Side-chain changes in a minibinder for the Marvinvirus capsid decoration protein

The starting design was a 76-residue helical minibinder, modelled with its first helix lying across loops and strands of the capsid decoration protein from Marvinvirus. All structures here were predicted, and every binding outcome was computed from them rather than measured.

Target sequence: MTQLEGITPRASFGGTDQRWLGSREGMDTCRTITLDHDAWQGKVVNGRLKGGEAVAFNTSTKKWVPYASGGSNGTNQLAGFLRNDMPFRVGGGDKTAALLTRGRIILKYLPSTVAANATRHANSRFELIDVDAE

Starting design: SRYYDSYREAIMNLYIDYQNDPEDLDATPEQAAELRRLGLAAIGDSDPPEPNPDSVEGMPPEVRELYEKFVRLEAQ

A model of the two together, with the target as the first chain:
């Protein structure tokens, strides 16, 4: 047991589920983005957003919001996924996050539903995998 | 790659936690700026940093150890 190992990586925390990551591709080339507080507050559970939440860019507000297949202003174009579980204080304004923009994604382990045929943002490169649950 | 994934993720998460809840980390503005530089590099949204040992003076020991491991493994 070392002092460095006492700061256990968040991947071992119970709130960090990385089973949706089907590859290590893109994990060291993420983007830093600003989350639109008002758009994300409805997905906050126990003061946290989950890694793997699907993200889109709103071309009207120029802020990053939850992906929605029926969205407008570019929000129906899957831009990526939140790289890590993160704290999110409702009422605390917009939040900084890391965005995964490429790789293999195992859809059944995502915190929110994303279809394999989701429309992709031009700057994203995902293989969306609908694996057998068995 | 010379990254130890656990240290990279620890720095990344520390930066994100600090950026979003700055009162939870007792850091000077200089320490905060350096944590931002390290965090952006760990995310992959900036060039890898050159080692700068003066930049971490006064950081909590846990943060300093993560930084030193991350930076030393990147350098020759």

Along helix 1, binder Glu9 paired with target Arg83, while binder Ile16, Gln19 and Asn20 lay against the target strand from Lys95 to Ala97. At a second patch, binder Ile43 and Asp45 hydrogen-bonded to target Cys30 and Thr32, respectively. Each candidate carried binder mutations made on the template, meaning the best design up to that point.

1. Asp5Phe/Ile43Met changed a loop aspartate paired with target Arg24 and a helix 2 isoleucine that touched target Cys30 and Ala98. The predicted complex was looser than with the template. The binder could not be placed reliably, so the cost might have come from the lost salt bridge, the altered packing or both.

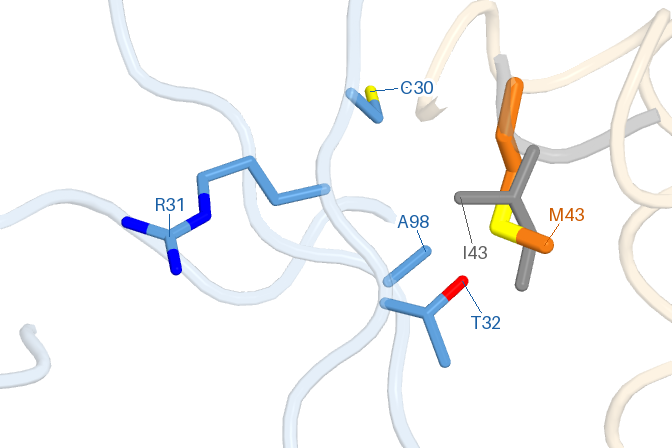
Ile43Met near target Cys30, Thr32 and Ala98, with the old side chain in gray, the new one in orange and target residues in blue. Throughout, dashed lines are the polar contacts of just the one model drawn; the text counts only contacts that most of the models share.

2. Asp5Ala/Gly44Tyr altered the same aspartate and a loop glycine that grazed target Asp28, Thr29 and Cys30. Placed in the template, the pair seemed unfavorable to predicted binding. No dependable pose emerged. Tyrosine may have crowded the glycine site, but its effect could not be separated from the loss of Asp5.

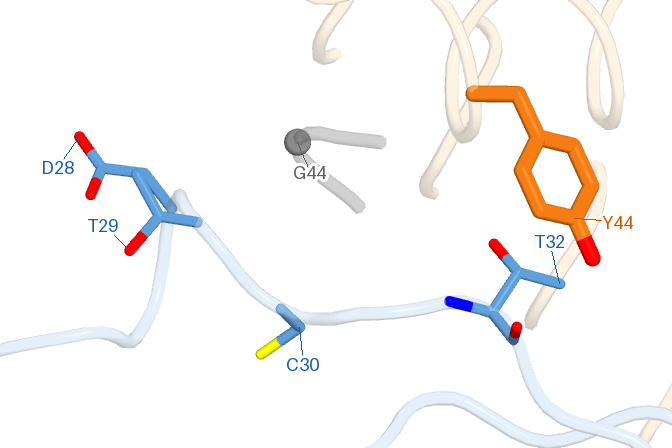
Gly44Tyr, overlaid on the template pose, near target Asp28, Thr29 and Cys30.

3. Asn20His replaced a helix 1 asparagine that rested against target Lys95 and Thr96 and hydrogen-bonded to the Thr96 backbone. Set against the template, the variant was a weaker binder in the prediction. Its placement was uncertain, but a rigid ring plausibly could not reproduce the small amide's bond.

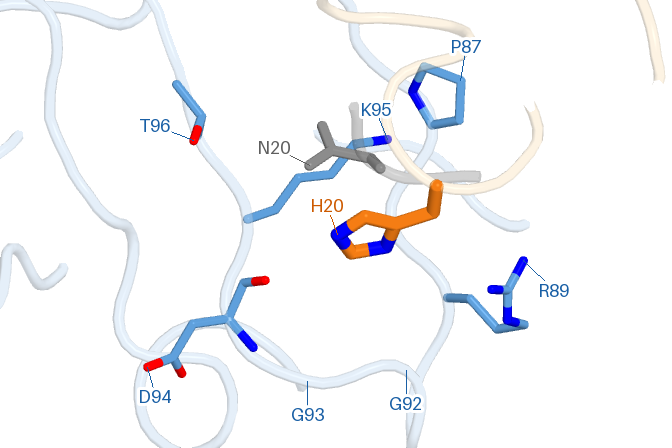
Asn20His beside target Lys95 and Thr96.

4. Tyr7His/Gln19Ala changed two helix 1 residues, a tyrosine without lasting target contact and a glutamine lying against target Thr96. According to the prediction, the variant bound about as well as the template, which was retained. Ala19 still touched Thr96 and His7 stayed free, suggesting that neither original side chain was essential.

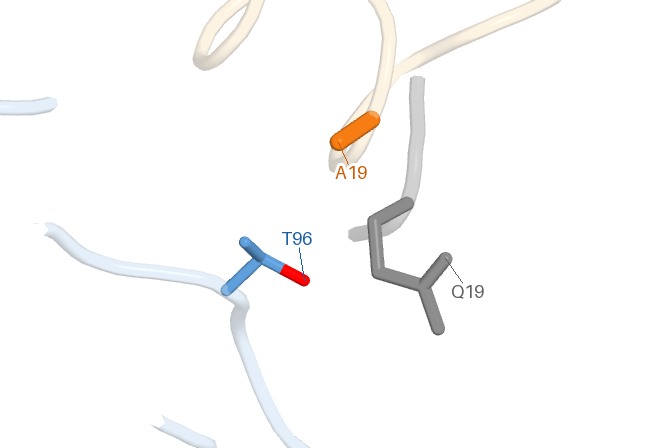
Gln19Ala beside target Thr96.

5. Glu9Ile exchanged the helix 1 glutamate that formed a salt bridge with target Arg83. Computed binding strength was lower than for the template. The model offered no trustworthy pose, but isoleucine cannot pair with arginine's charge, which was the likely cost.

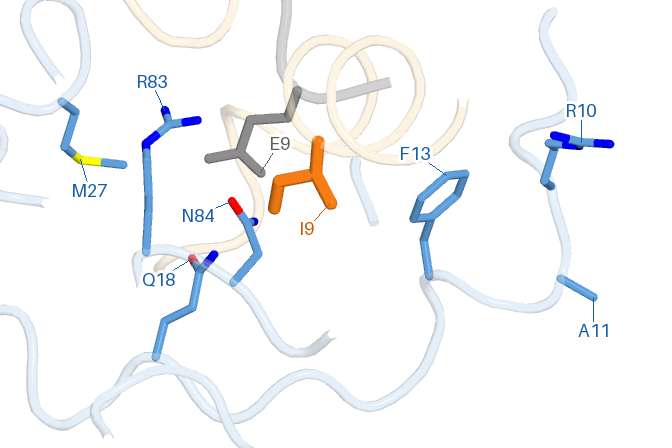
Glu9Ile near target Gln18, Arg83 and Asn84.

6. Ala10Val/Asp21Tyr changed a helix 1 alanine with no stable contact and a loop aspartate paired with target Arg89. The variant's predicted affinity was far higher than the template's, and it became the new template. In a shifted pose, Val10 met target Phe13, while Tyr21 lay against target Pro87, Arg89 and Lys95 and hydrogen-bonded to the Arg89 backbone. Binder Asp24 took over the salt bridge to Arg89. Proline and the long carbon stems of basic residues probably suited an aromatic ring, although the gain could not be assigned to either mutation alone.

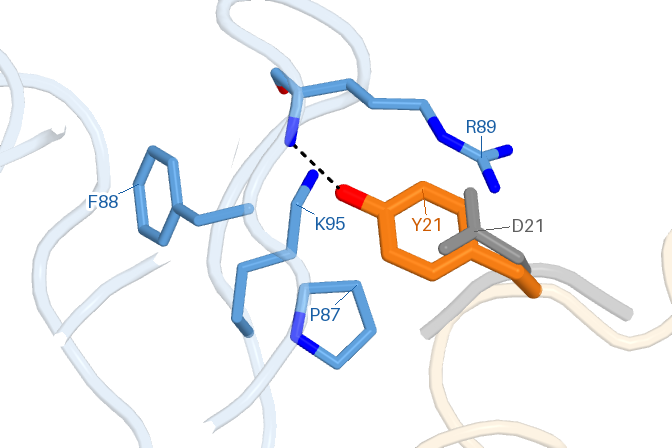
Asp21Tyr among target Pro87, Phe88, Arg89 and Lys95.

7. Glu9Gln/Ala42Tyr changed the glutamate paired with target Arg83, by now also hydrogen-bonded to target Gln18 and Asn84, and a helix 2 alanine that brushed target Met27 and Asp28. The modelled complex was looser than with the template. The binder moved, Gln9 merely touched Arg83, and Tyr42 found no steady partner. As with Glu9Ile, losing the negative charge was a plausible cause.

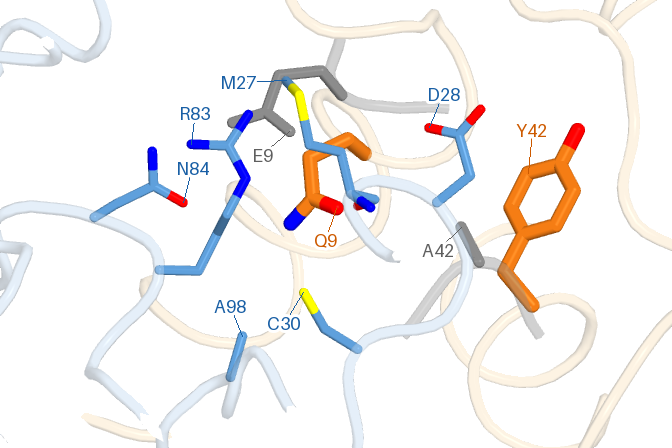
Glu9Gln/Ala42Tyr near target Met27, Asp28 and Arg83, with the old binder overlaid on the new pose.

8. Asp45Leu replaced a loop aspartate that hydrogen-bonded to both the backbone and side chain of target Thr32. Placed in the template, it seemed highly unfavorable to predicted binding. Leu45 held no contact, the pose shifted, and binder Ile43 lost its packing against target Cys30. Leucine's side chain cannot accept hydrogen bonds, so this patch probably lost an anchor.

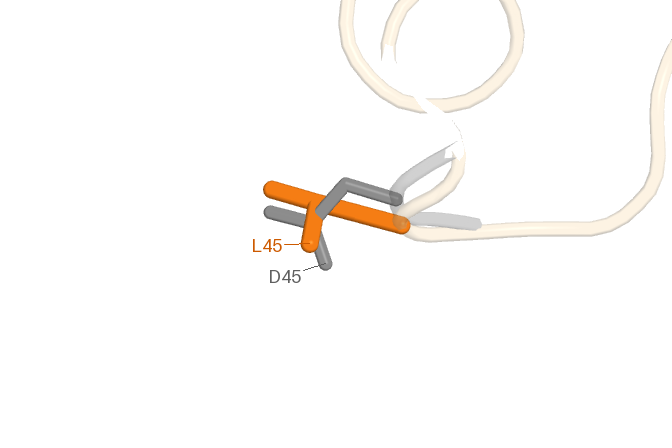
Asp45Leu, with the old binder overlaid on the new pose.

9. Asn20Asp/Glu74Trp changed the asparagine bonded to target Thr96 and a helix 3 glutamate resting on target Phe13. Set against the template, the variant was predicted to be a far weaker binder. It had no well-defined pose. Aspartate matches asparagine in size but lacks its hydrogen-bond donor, which may have mattered, though the bulky tryptophan could also have contributed.

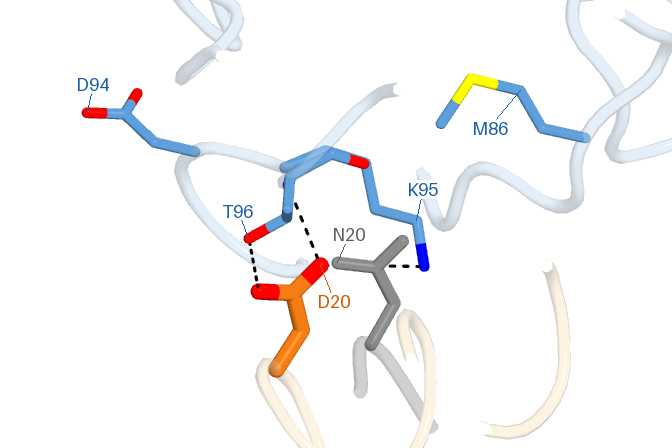
Asn20Asp near target Asp94, Lys95 and Thr96.

10. Asp5Leu/Ile43Leu changed an aspartate that now only skimmed target Arg24 and the isoleucine seated against target Cys30 and Ala98. According to the prediction, the variant bound worse than the template. The pose shifted, leaving Leu5 in faint contact with target Gln18. Leu43 only grazed target Cys30 and Thr32, and the backbone hydrogen bond to Cys30 was gone. Isoleucine's branching may have helped seat that backbone, but no candidate tested this alone.

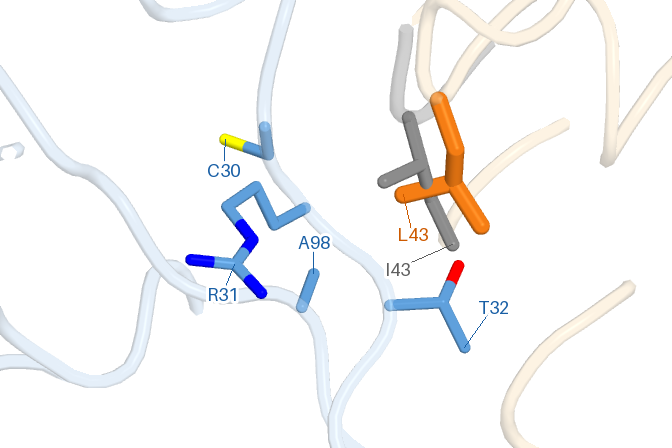
Ile43Leu near target Cys30, Thr32 and Ala98.

11. Asn20Arg exchanged the asparagine lying against target Lys95 and Thr96. Computed binding strength was far lower than for the template. No reliable arrangement was found. Arginine was presumably too long to make the same backbone bond, and it brought positive charge toward Lys95.

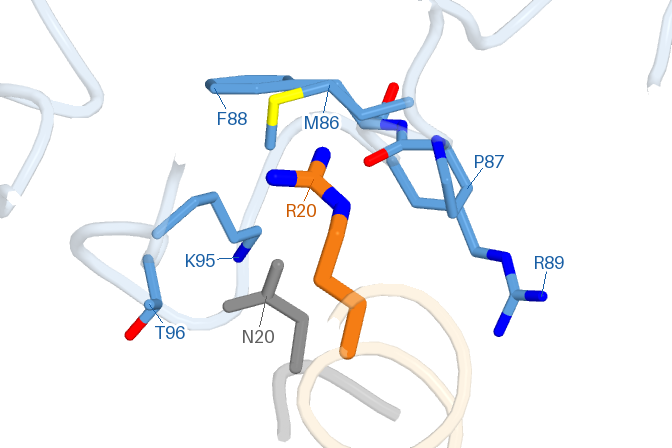
Asn20Arg, overlaid on the template pose, near target Arg89, Lys95 and Thr96.

12. Asn13Gly/Tyr21Leu changed a helix 1 asparagine hydrogen-bonded to target Asn84 and the tyrosine against target Pro87, Arg89 and Lys95. The variant's predicted affinity was far lower than the template's. Its position on the target was unresolved. Glycine removes the amide and tends to destabilize helices, while leucine lacks tyrosine's ring and hydroxyl, so either could have been responsible.

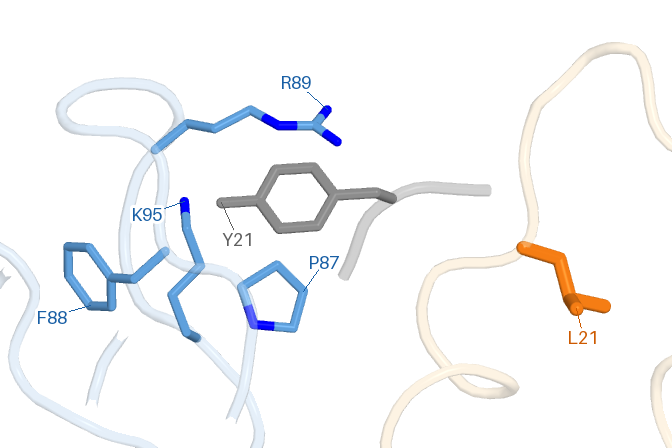
Tyr21Leu, overlaid on the template pose, near target Pro87, Arg89 and Lys95.

13. Asn20Gln/Glu68Leu changed the asparagine bonded to target Thr96 and a helix 3 glutamate in slight contact with target Ile7. The predicted complex was far looser than with the template, and its geometry was uncertain. Glutamine keeps the amide but adds a carbon, so reach seemed important at position 20, although Leu68 could not be excluded as a cause.

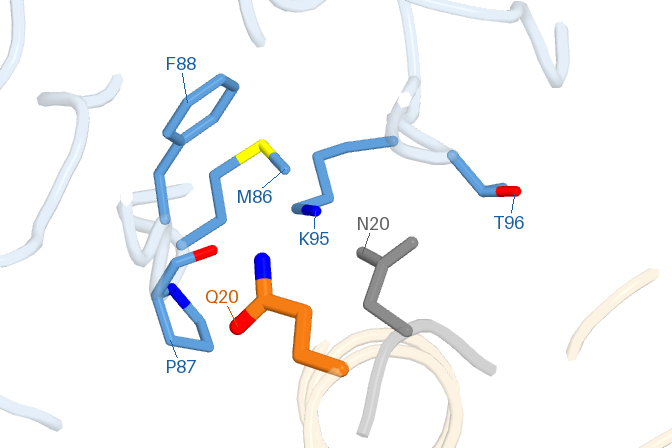
Asn20Gln, overlaid on the template pose, near target Lys95 and Thr96.

14. Tyr4Thr/Arg8Lys changed a loop tyrosine touching target Met27 and a helix 1 arginine against target Asp28. The pair seemed inconsequential for predicted binding and was not carried forward. Thr4 lost its contact, while Lys8 formed a salt bridge with Asp28. The effects may have cancelled, or both may have been small.

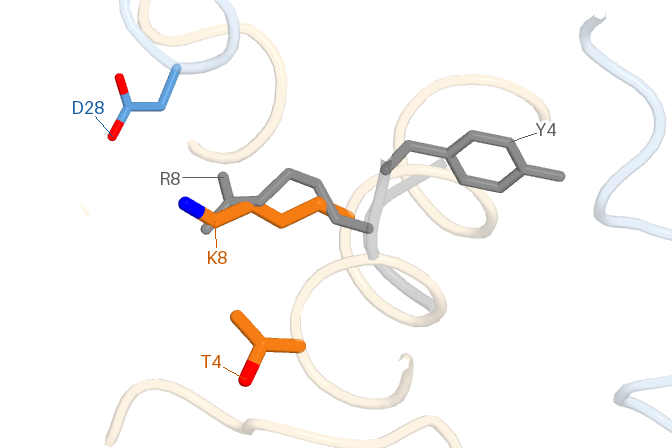
Tyr4Thr/Arg8Lys and target Asp28, with the old binder overlaid on the new pose.

15. Arg2Tyr/Asp17Tyr changed a loop arginine with no regular partner and a helix 1 aspartate against target Pro87. Set against the template, the variant was a stronger binder in the prediction, and it became the template. The pose shifted, Tyr2 met target Arg24, and Tyr17 kept the Pro87 contact while hydrogen-bonding to target Arg89. Tyrosine offers arginine both a flat ring and a hydroxyl, so either mutation might have helped.

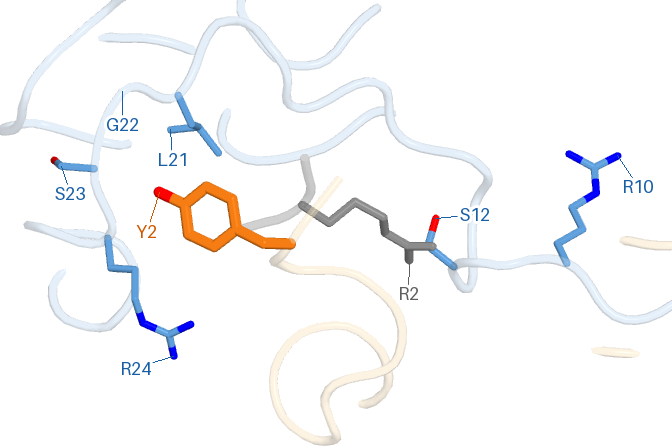
Arg2Tyr near target Arg10, Ser23 and Arg24.

16. Asp45Pro/Glu68Ile changed the aspartate bonded to target Thr32 and a helix 3 glutamate that now lacked any persistent contact. According to the prediction, the variant bound far worse than the template. The binder shifted, Pro45 had no steady partner, and Ile68 only brushed target Leu4. Given the result for Asp45Leu, losing the Thr32 hydrogen bonds was the likelier cause.

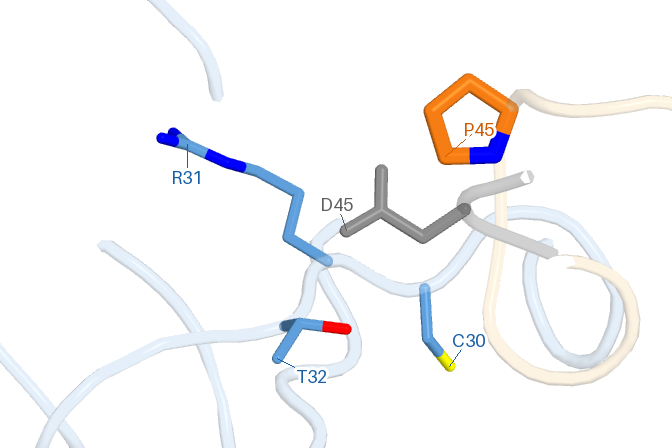
Asp45Pro near target Cys30, Arg31 and Thr32.

17. Tyr21Arg replaced the tyrosine that lay against target Pro87, Arg89 and Lys95 and bonded to the Arg89 backbone. Computed binding strength was far lower than for the template. The binder could not be positioned with confidence. Losing the ring and placing a positive charge between two basic residues probably both hurt.

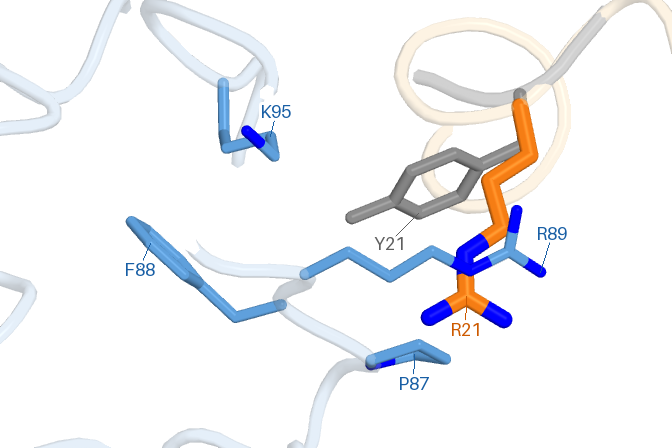
Tyr21Arg, overlaid on the template pose, near target Pro87, Arg89 and Lys95.

18. Asp24Gln exchanged the loop aspartate paired with target Arg89. The variant's predicted affinity was lower than the template's. Gln24 made no lasting contact, and binder Tyr17 lost its hydrogen bond to Arg89, although binder Tyr3 gained contact with target Ser23. The salt bridge may therefore also have held the arginine in place for Tyr17.

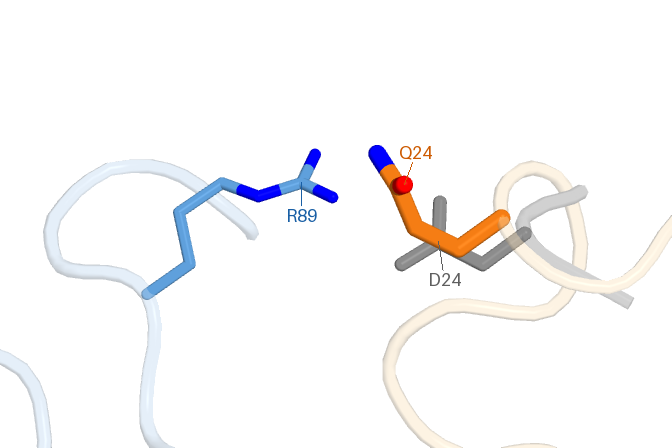
Asp24Gln near target Arg89.

19. Asp45Glu lengthened the acidic side chain that hydrogen-bonded to target Thr32. The predicted complex was tighter than with the template, and the mutation was kept. In a shifted pose, Glu45 preserved the bonds to the Thr32 backbone and side chain and also lay against target Arg31, while binder Ile43 lost contact with target Ala98. The extra carbon seemingly added packing without sacrificing the carboxylate.

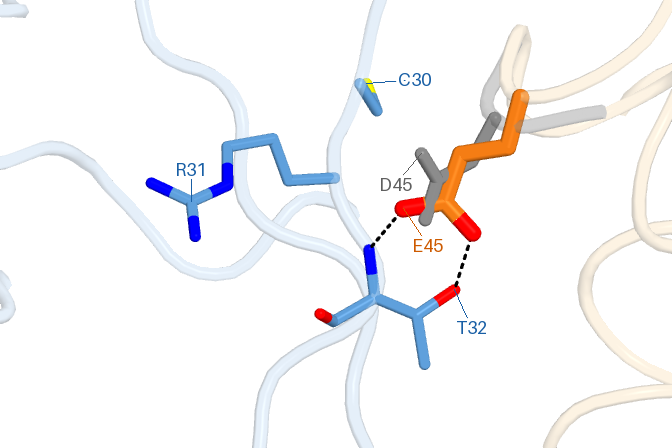
Asp45Glu near target Cys30, Arg31 and Thr32.

The best design overall was candidate 19, which carried Arg2Tyr/Ala10Val/Asp17Tyr/Asp21Tyr/Asp45Glu. It had a confidently modelled interface and was predicted to bind far better than the starting design.

Final design: SYYYDSYREVIMNLYIYYQNYPEDLDATPEQAAELRRLGLAAIGESDPPEPNPDSVEGMPPEVRELYEKFVRLEAQ

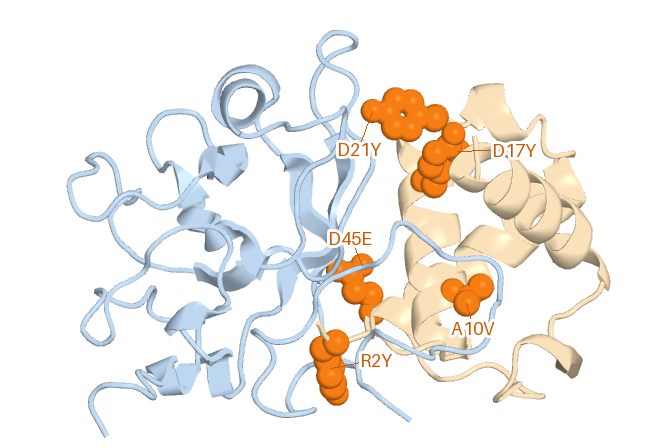
The whole final complex, with the target in pale blue, the binder in pale orange and side chains that differ from the start as orange spheres.

The predictions favored a binder that combined aromatic and polar groups around target Pro87, Arg89, Lys95 and Thr96. Tyrosines at binder positions 17 and 21 supplied packing and hydrogen bonds, Asp24 paired with the arginine, and Asn20 bonded to the target backbone. At the second patch, they favored binder Ile43 against target Cys30 and a carboxylate at position 45 for target Thr32, preferably glutamate. They also favored an acid at binder position 9 for target Arg83, with binder Asn13 bonding to target Asn84 nearby. The support for Asn13, Tyr17 and Ile43, like that for Tyr2 and Val10, came only from paired mutations.

The changes to avoid, on these predictions, were replacing Asn20 even with a close relative, removing the charge at binder positions 9, 24 or 45, and trading Tyr21 for a basic or, less certainly, an aliphatic side chain. Binder positions 4, 7, 8 and 19 tolerated the substitutions tried.